# Mutating a nanobody against the mRNA interferase RelE/StbE

The target was a bacterial mRNA interferase of the RelE/StbE family, or possibly one domain of it. The site took in a strand near its N-terminus, the helical surface alongside, and a few adjoining loop residues.

Target sequence: MSSYTIVLAFKAQKQLDKFSDHIATPILEAIANLAEDPRPSGCKKLKGRDGYRIRTGNYRIIYEIFDTDLVIDVVAVGHRKDIYE

Starting binder, a 124-residue nanobody (VHH): QVQLQESGGGLVQAGGSLRLSCTTSGFNKKTDGVSWFRQAPGEEREFVGAISWFIGRTDYADSVKGRFTISRDNAKNTFYLQMNSLKTEDTAVYYCAKGSYYAVPRGPEDMDYWGQGTQVTVSS

Here is the predicted structure of the unmutated complex.
Amino acid sequence: MSSYTIVLAFKAQKQLDKFSDHIATPILEAIANLAEDPRPSGCKKLKGRDGYRIRTGNYRIIYEIFDTDLVIDVVAVGHRKDIYE
Amino acid sequence: QVQLQESGGGLVQAGGSLRLSCTTSGFNKKTDGVSWFRQAPGEEREFVGAISWFIGRTDYADSVKGRFTISRDNAKNTFYLQMNSLKTEDTAVYYCAKGSYYAVPRGPEDMDYWGQGTQVTVSS
């Protein structure tokens, strides 16, 4: 399986910056793993678009996959209560 | 705002070692990483290697794998490029750079900010 390039959108970068290091570490590890497995077990396809959501604890990672370019664009990261799936 | 500054370049004999430093400011500590590039006279900038800032994942060009190691010192906001078993073809200006990608990309066109560069000269 080819490795994907991960892009963090500006919104996602700012959201991650607000989390403590303890909270951000497992989120960043989950994001990094998407490069090798863009559709991991437990991912959920968003309705009406090509985007996906994965979970790590109480946090959700919203991302889009561009298979032709081998790019993953991480659009948003947030607590489950702040993210509609 | 975002600043990068390389240091540690110089003249070294083939087979020798040299450690470069990239001191940074204005980084997002969780999402920003550093990429190292080099440019020999008359050549395009060539990817050397990269490290993710917080989680520390590394990637290296095939030409330097096993000889070069990238590390970081979070307390000093500094990244290092340890260059061992140096060859004359490693002679170049070395740059550290920052892009907008979490997993630091390999292309120079993907970088937003560049340091000034530091000369490494490997004599035979």

All structures and binding effects here were computed, not measured. Numbering is sequential along each chain and follows no antibody scheme. The starting nanobody could not be placed reliably on the target, and each step mutated the running best.

## Step 1: p.Phe54Leu/p.Tyr102Phe/p.Ala103Leu

With these mutations, the binder's predicted engagement with the target was greatly enhanced, and the variant became the running best. A defined pose emerged, with Leu54 in CDR2 against target Asp21, Ala24 and Leu28. In CDR3, Phe102 rested on target Ile6, Leu28 and Ala32, while Leu103 grazed target Thr5 and Ile6. Removing the tyrosine hydroxyl plausibly suited that nonpolar patch, although this step alone could not divide the credit.

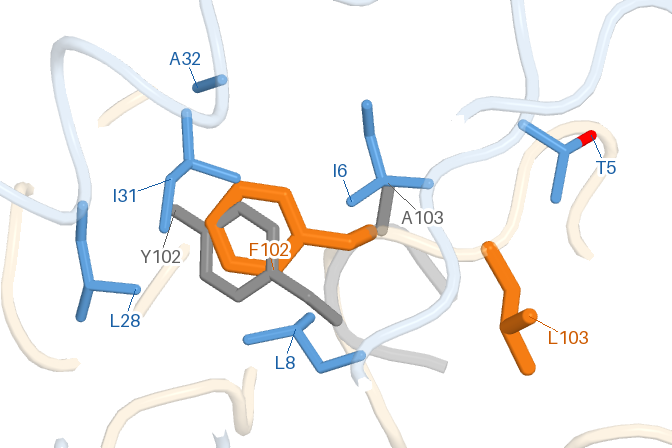
Binder mutations p.Tyr102Phe/p.Ala103Leu, old side chains in gray and new in orange, with target residues including Ile6, Leu28 and Ala32 in blue. The close-ups each come from a single predicted structure, whose polar contacts are dashed; the description keeps to bonds found in a majority of the models.

## Step 2: p.Leu54Tyr/p.Ile55His

The modelled grip of this variant loosened sharply. Binder Leu54 and Ile55 had both met target Leu28, with Ile55 also against target Thr25 and Glu29. With polar rings in their place, no reliable pose remained, suggesting that this helix face preferred aliphatic partners.

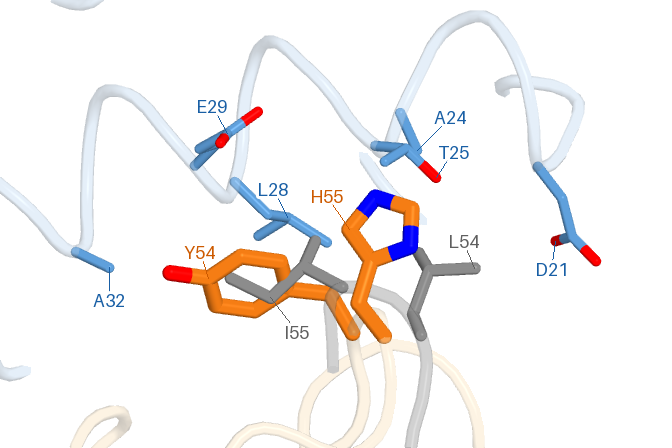
Binder p.Leu54Tyr/p.Ile55His with target Asp21, Ala24, Thr25, Leu28 and Glu29.

## Step 3: p.Leu54Ala/p.Arg57His/p.Val104Gln

I read this combination as a large loss for predicted binding. Binder Arg57 had lain over target Ala32 and hydrogen-bonded to Asn33, and the backbone of binder Val104 had bonded to target Thr5. Afterwards the binder could not be placed. Alanine may have been too small to replace leucine, or histidine too short to replace arginine.

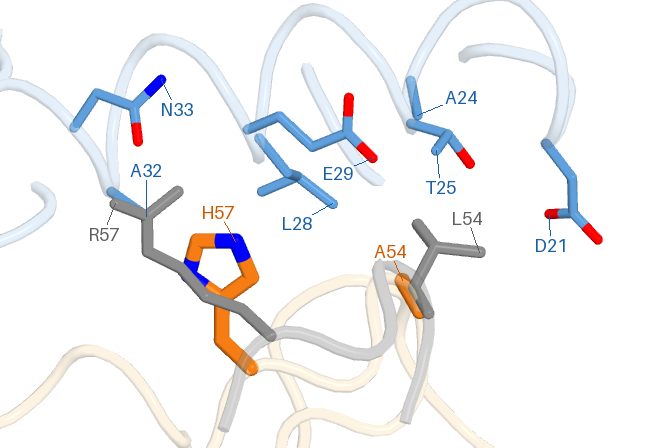
Binder p.Leu54Ala/p.Arg57His with target Ala24, Leu28, Ala32 and Asn33.

## Step 4: p.Leu54Phe

This reversion was predicted to leave the binder far less able to bind the target. On its own it cost the defined pose, so the gain of step 1 depended on the change to Leu54. I suspect a rigid ring could not settle against target Asp21, Ala24 and Leu28 as leucine had. Hydrophobicity alone was evidently insufficient.

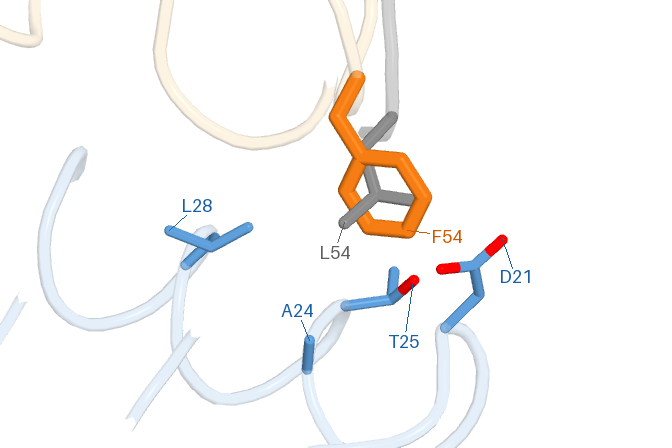
Binder p.Leu54Phe with target Asp21, Ala24, Thr25 and Leu28.

## Step 5: p.Leu54Ile/p.Leu103Phe/p.Val104Ile

In computed affinity, this was a decline from the running best. Binder Ile54 kept target Asp21 but lost Ala24 and Leu28, and binder Ile104 lacked the backbone bond to target Thr5. Phe103 made fuller contact than leucine had, reaching target Ile6, Ala32 and Ala35, yet did not compensate. Even the branching of the side chain at binder position 54 may have mattered.

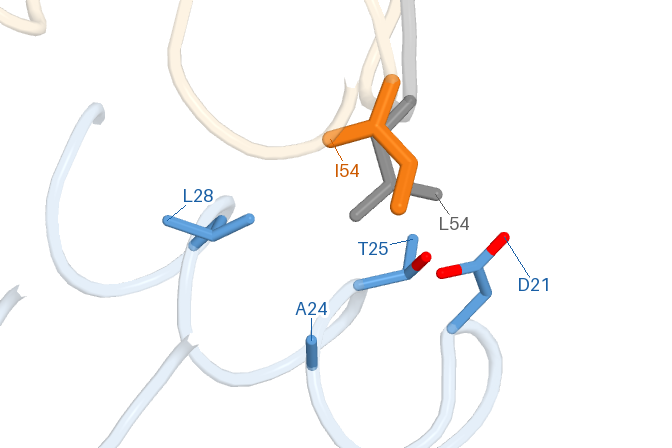
Binder p.Leu54Ile with target Asp21, Ala24, Thr25 and Leu28.

## Step 6: p.Leu54Asn/p.Ile55Gln/p.Val104Leu

Predicted affinity fell steeply relative to the running best, and the pose became uncertain. Amides replaced both CDR2 side chains that had covered target Leu28. Burying amides against hydrocarbon is costly, which seemed the likeliest cause, though binder Leu104 could have contributed.

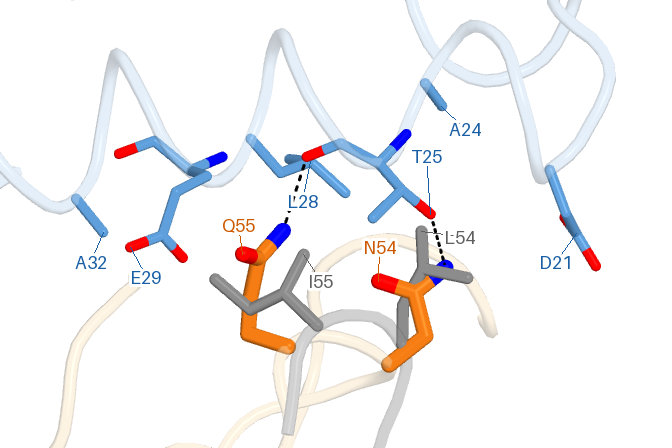
Binder p.Leu54Asn/p.Ile55Gln with target Asp21, Thr25, Leu28 and Glu29.

## Step 7: p.Asn28Ser/p.Lys29Tyr/p.Leu103Tyr

Once the binder took on these mutations, its expected engagement was impaired. In CDR1, Asn28 and Lys29 had only brushed target Asp17. Ser28 now hydrogen-bonded to it and binder Lys30 to its backbone, while Tyr29 found no lasting partner. Binder Tyr103 lay against target Ile6 and Ala35. These contacts looked reasonable and did not explain the decline.

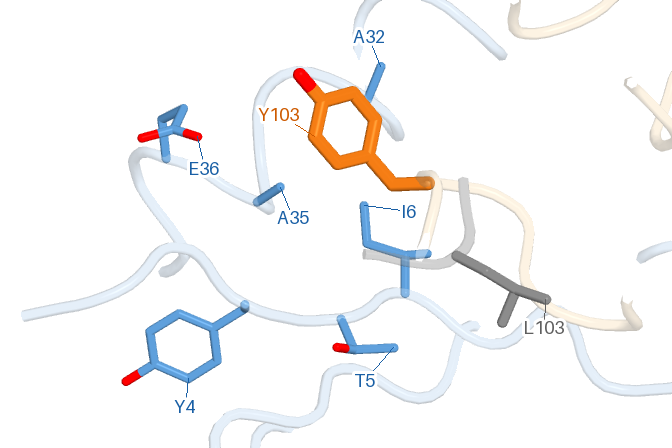
Binder p.Leu103Tyr with target Thr5, Ile6, Ala32 and Ala35.

## Step 8: p.Lys29Phe/p.Ser100Asn

The variant's predicted grip loosened greatly. Binder position 29 gave up its light touch on target Asp17, and position 100 had no steady contact before or after. Losing a positive charge near an aspartate may have hurt, but so small a change in contacts did not account for so large a drop.

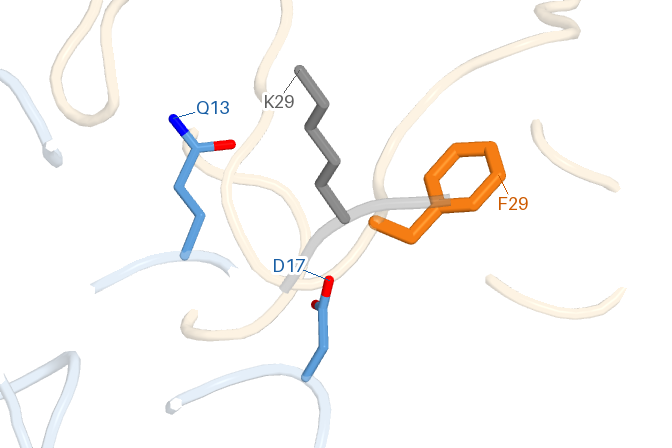
Binder p.Lys29Phe with target Gln13 and Asp17.

## Step 9: p.Val104Gly/p.Glu109Ser

I counted this pair as a gain for predicted binding, and both were carried forward. Binder Gly104 only skimmed target Thr5, where valine had made a backbone hydrogen bond, and position 109 stayed off the interface. In CDR1, Lys29 settled against target Asp17 while Lys30 left target Leu16. The contacts offered no clear reason for the gain. Glycine may have let CDR3 relax, or removing the glutamate's charge may have helped.

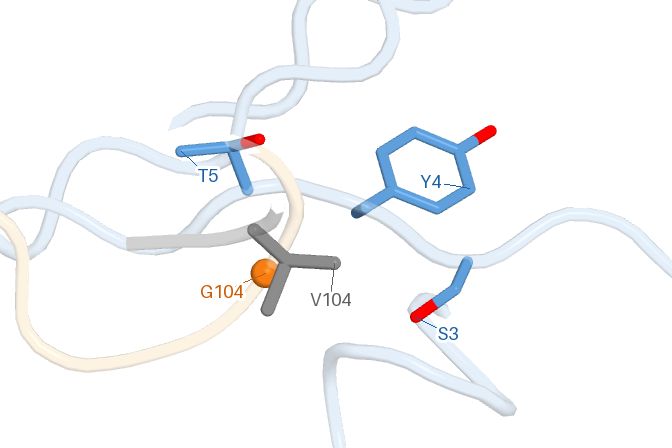
Binder p.Val104Gly with target Ser3, Tyr4 and Thr5.

## Step 10: p.Asp110Ala

This mutation was predicted to leave the binder better able to bind, and it joined the running best. Neither residue at binder position 110 held a target contact, so the effect was presumably indirect, through charge or loop shape. In CDR1, Asn28 gained a hydrogen bond to target Asp17, Lys30 returned to target Leu16, and Thr31 reached target Leu28. In exchange, binder Lys29 came off target Asp17, and binder Lys30 lost its backbone bond to that residue and its packing against target Asp21.

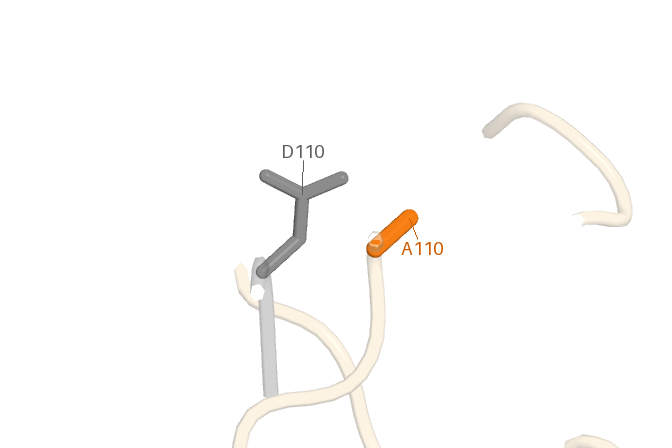
Binder p.Asp110Ala, with no target residue near enough to be drawn.

## Step 11: p.Asn28His/p.Lys30Asn/p.Leu54His

Computed affinity here marked a decline from the running best. Binder His28 hydrogen-bonded to target Gln13 as well as Asp17. Asn30 bonded to the backbone of target Leu16 and Phe19 but could not keep the lysine's salt bridge with target Asp21. Binder His54 traded leucine's packing for a hydrogen bond to that aspartate, and binder Thr31 and Ile55 both left target Leu28. The new hydrogen bonds apparently did not repay the lost charge pair and nonpolar burial.

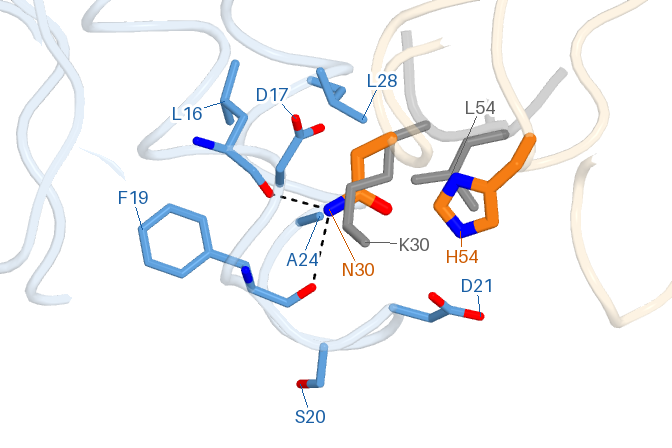
Binder p.Lys30Asn/p.Leu54His with target Leu16, Phe19, Asp21, Ala24 and Leu28.

## Step 12: p.Arg57Ser/p.Leu103Gly

After these mutations, modelled affinity decreased sharply. Binder Ser57 no longer reached target Ala32 or Asn33. Binder Leu103 had by now formed a main-chain hydrogen bond with target Ile6 and leaned on Ile6 and Ala32, whereas glycine scarcely met Ile6. Binder Tyr101 picked up target Ile6 and contacts shifted around target Leu28, but this did not rescue the variant. Either truncation could have done the damage.

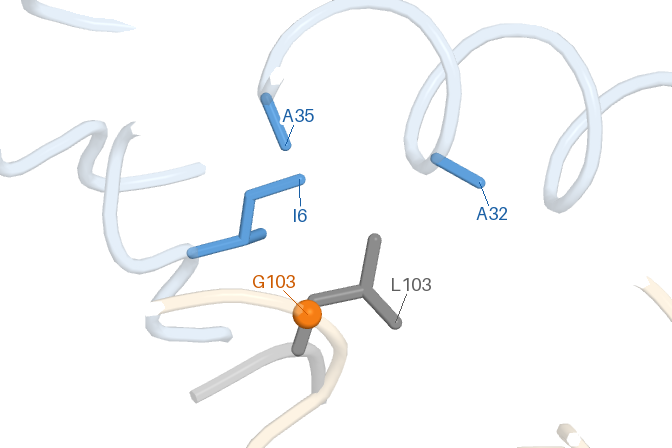
Binder p.Leu103Gly with target Ile6, Ala32 and Ala35.

## Step 13: p.Thr31Gln/p.Ile55Tyr/p.Tyr101Phe

With this set, predicted engagement was severely impaired, and no dependable pose survived. Binder Thr31 had fitted among target Leu8, Gln13 and Leu28, hydrogen-bonding to Gln13, while binder Tyr101 had lain on target Thr5 and Val7. The larger residues at binder positions 31 and 55 may have crowded target Leu28, though neither was tested alone.

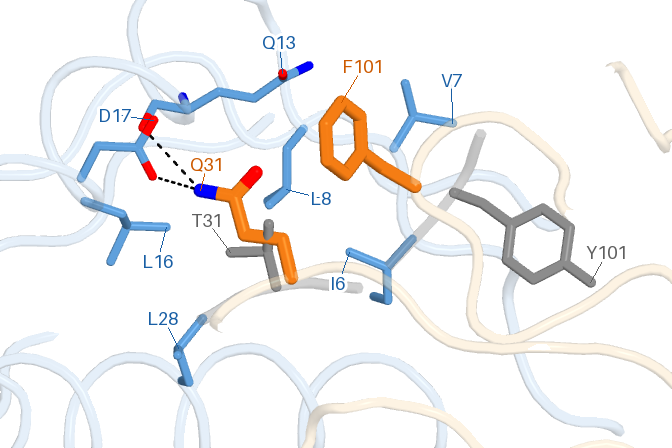
Binder p.Thr31Gln/p.Tyr101Phe with target Val7, Leu8, Gln13 and Leu28.

## Step 14: p.Lys30Phe/p.Ile55Val/p.Pro105Tyr

The computed grip became much looser, and the binder's placement was again unresolved. Phenylalanine could not reproduce Lys30's salt bridge with target Asp21 or its hydrogen bond to the backbone of target Phe19. Valine shortened a side chain that had met target Leu28, and tyrosine replaced a proline that had rested on target Thr5. Any of these could have contributed.

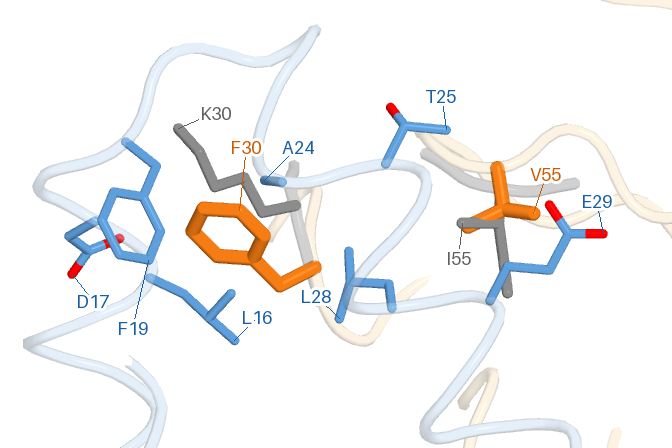
Binder p.Lys30Phe/p.Ile55Val with target Leu16, Phe19, Thr25, Leu28 and Glu29.

## Step 15: p.Asn28Gln

I took this mutation to be a loss for predicted binding. The hydrogen bond from binder position 28 to target Asp17 disappeared, and a new contact between binder Lys29 and target Gln13 did not make up for it. Glutamine carries the same amide one methylene farther out, so the trouble was probably geometric.

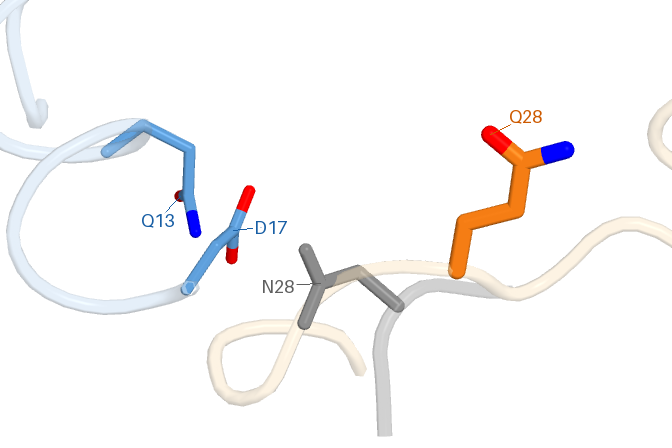
Binder p.Asn28Gln with target Gln13 and Asp17.

## Step 16: p.Trp53Arg/p.Gly56Asp/p.Tyr101Phe

This variant was expected to bind the target better, and it became the running best. Binder positions 53 and 56 made no lasting contact before or after, and Phe101 only brushed target Thr5, Ile6 and Val7. The gains appeared nearby: binder Leu54 regained target Leu28, and binder Arg57 formed a salt bridge with target Glu29. The CDR2 mutations may have repositioned their neighbours, but none was isolated. Since Phe101 was tolerated here, it was less likely to have caused the drop in step 13.

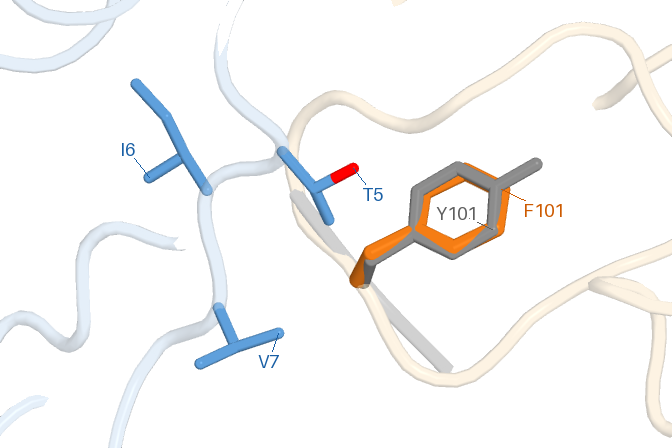
Binder p.Tyr101Phe with target Thr5, Ile6 and Val7.

## Step 17: p.Ile55Arg

The affinity prediction showed a steep decline from the running best. Binder Arg55 made a salt bridge with target Glu29 but abandoned target Thr25 and Leu28. Binder Leu54 shifted from target Asp21 to Glu29, and binder Thr31 let go of target Gln13. A charge pair seemed a poor exchange for isoleucine's nonpolar fit, in keeping with the earlier replacements at this position.

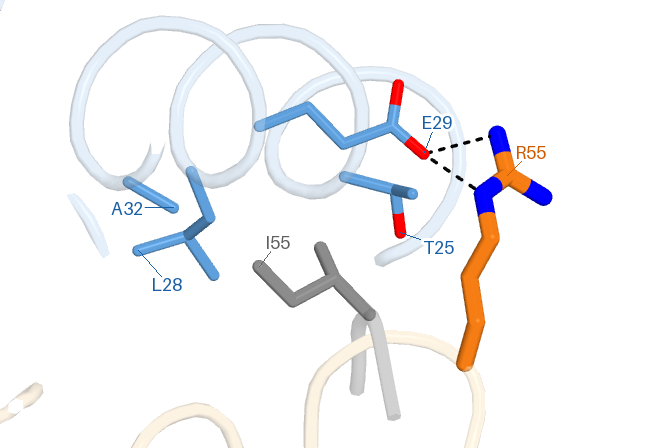
Binder p.Ile55Arg with target Thr25, Leu28, Glu29 and Ala32.

## Step 18: p.Ser100Phe

Predicted affinity dropped far below that of the running best. Binder Ser100 had just reached target Val7, and phenylalanine found no stable partner. In CDR1, Asn28 lost its bond to target Asp17, and Thr31 its packing against target Gln13 and Leu28. New contacts from binder Lys30 to target Asp17 and Asp21, and a salt bridge from binder Arg53 to target Asp21, did not offset this. The bulky ring may have disturbed the arrangement of the loops.

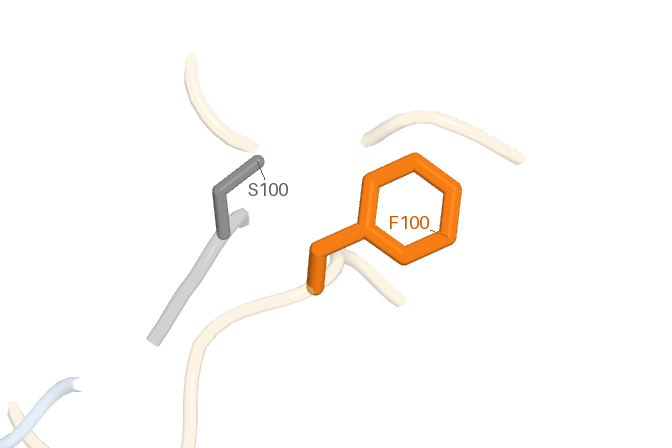
Binder p.Ser100Phe, with no target residue near enough to be drawn.

## Step 19: p.Phe101Leu/p.Phe102Leu/p.Pro105Ala

When the binder took on these mutations, its modelled engagement was greatly impaired. Binder Phe102 had spanned target Ile6, Leu8, Leu28, Ile31 and Ala32, whereas Leu102 kept only Leu28 and Ile31. Binder positions 102 and 103 lost their main-chain bonds to target Ile6, and Leu103 also lost its packing. Binder Leu101 sat more firmly on the target strand and Ala105 still met target Thr5, so I suspect the missing ring at 102 most, though it was not isolated.

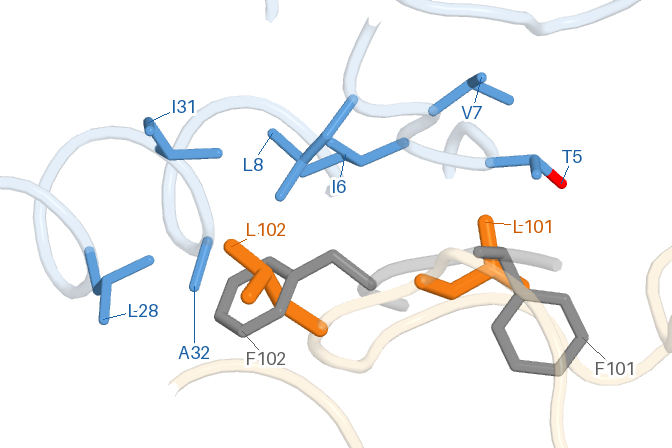
Binder p.Phe101Leu/p.Phe102Leu with target Ile6, Val7, Leu8, Leu28 and Ile31.

## The final design

The overall best was the variant from step 16, carrying the mutations of steps 1, 9, 10 and 16. It was predicted to bind far better than the start, with a confidently modelled interface.

Final sequence: QVQLQESGGGLVQAGGSLRLSCTTSGFNKKTDGVSWFRQAPGEEREFVGAISRLIDRTDYADSVKGRFTISRDNAKNTFYLQMNSLKTEDTAVYYCAKGSFFLGPRGPSAMDYWGQGTQVTVSS

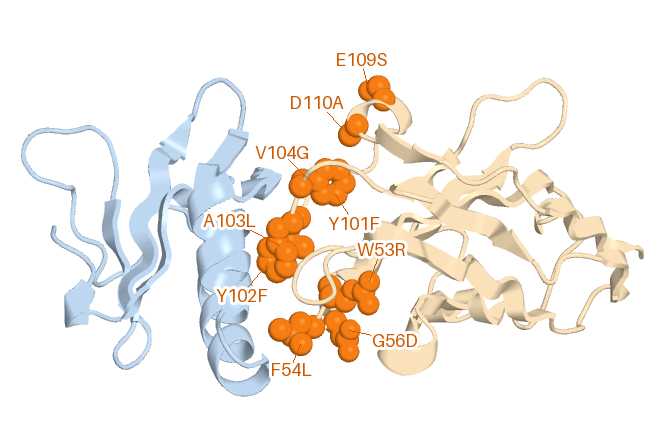
The whole final complex, target in pale blue and binder in pale orange, with side chains that differ from the start as orange spheres.

## What this target wants from a binder

The predictions favored close nonpolar cover of the target surface around Ile6, Leu28 and Ala32. CDR3 supplied an aromatic Phe102 and an aliphatic Leu103, both hydrogen-bonded through the main chain to target Ile6, with Pro105 against target Thr5. CDR2 supplied Leu54 and Ile55 along the target helix, and every variant that replaced either was predicted to bind worse.

Around that core, the models favored polar side chains of suitable reach. Binder Asn28 bonded to target Asp17, and the small Thr31 to target Gln13. Long, positively charged side chains served the acidic positions: binder Lys30 paired with target Asp21, and binder Arg57 with target Glu29 while also bonding to target Asn33. Outside the main contacts, alanine was preferred to aspartate at binder position 110, whereas Gly104/Ser109 and Arg53/Asp56/Phe101 were supported only as groups.

Single mutations in the binder argued for avoiding phenylalanine at 54 or 100, arginine at 55 and glutamine at 28. Combined mutations argued, less directly, against shortening 57, 102 or 103, enlarging 31, or removing the charge at 30. Above all, the predictions disfavored gaining a hydrogen bond or salt bridge at the expense of packing around target Leu28.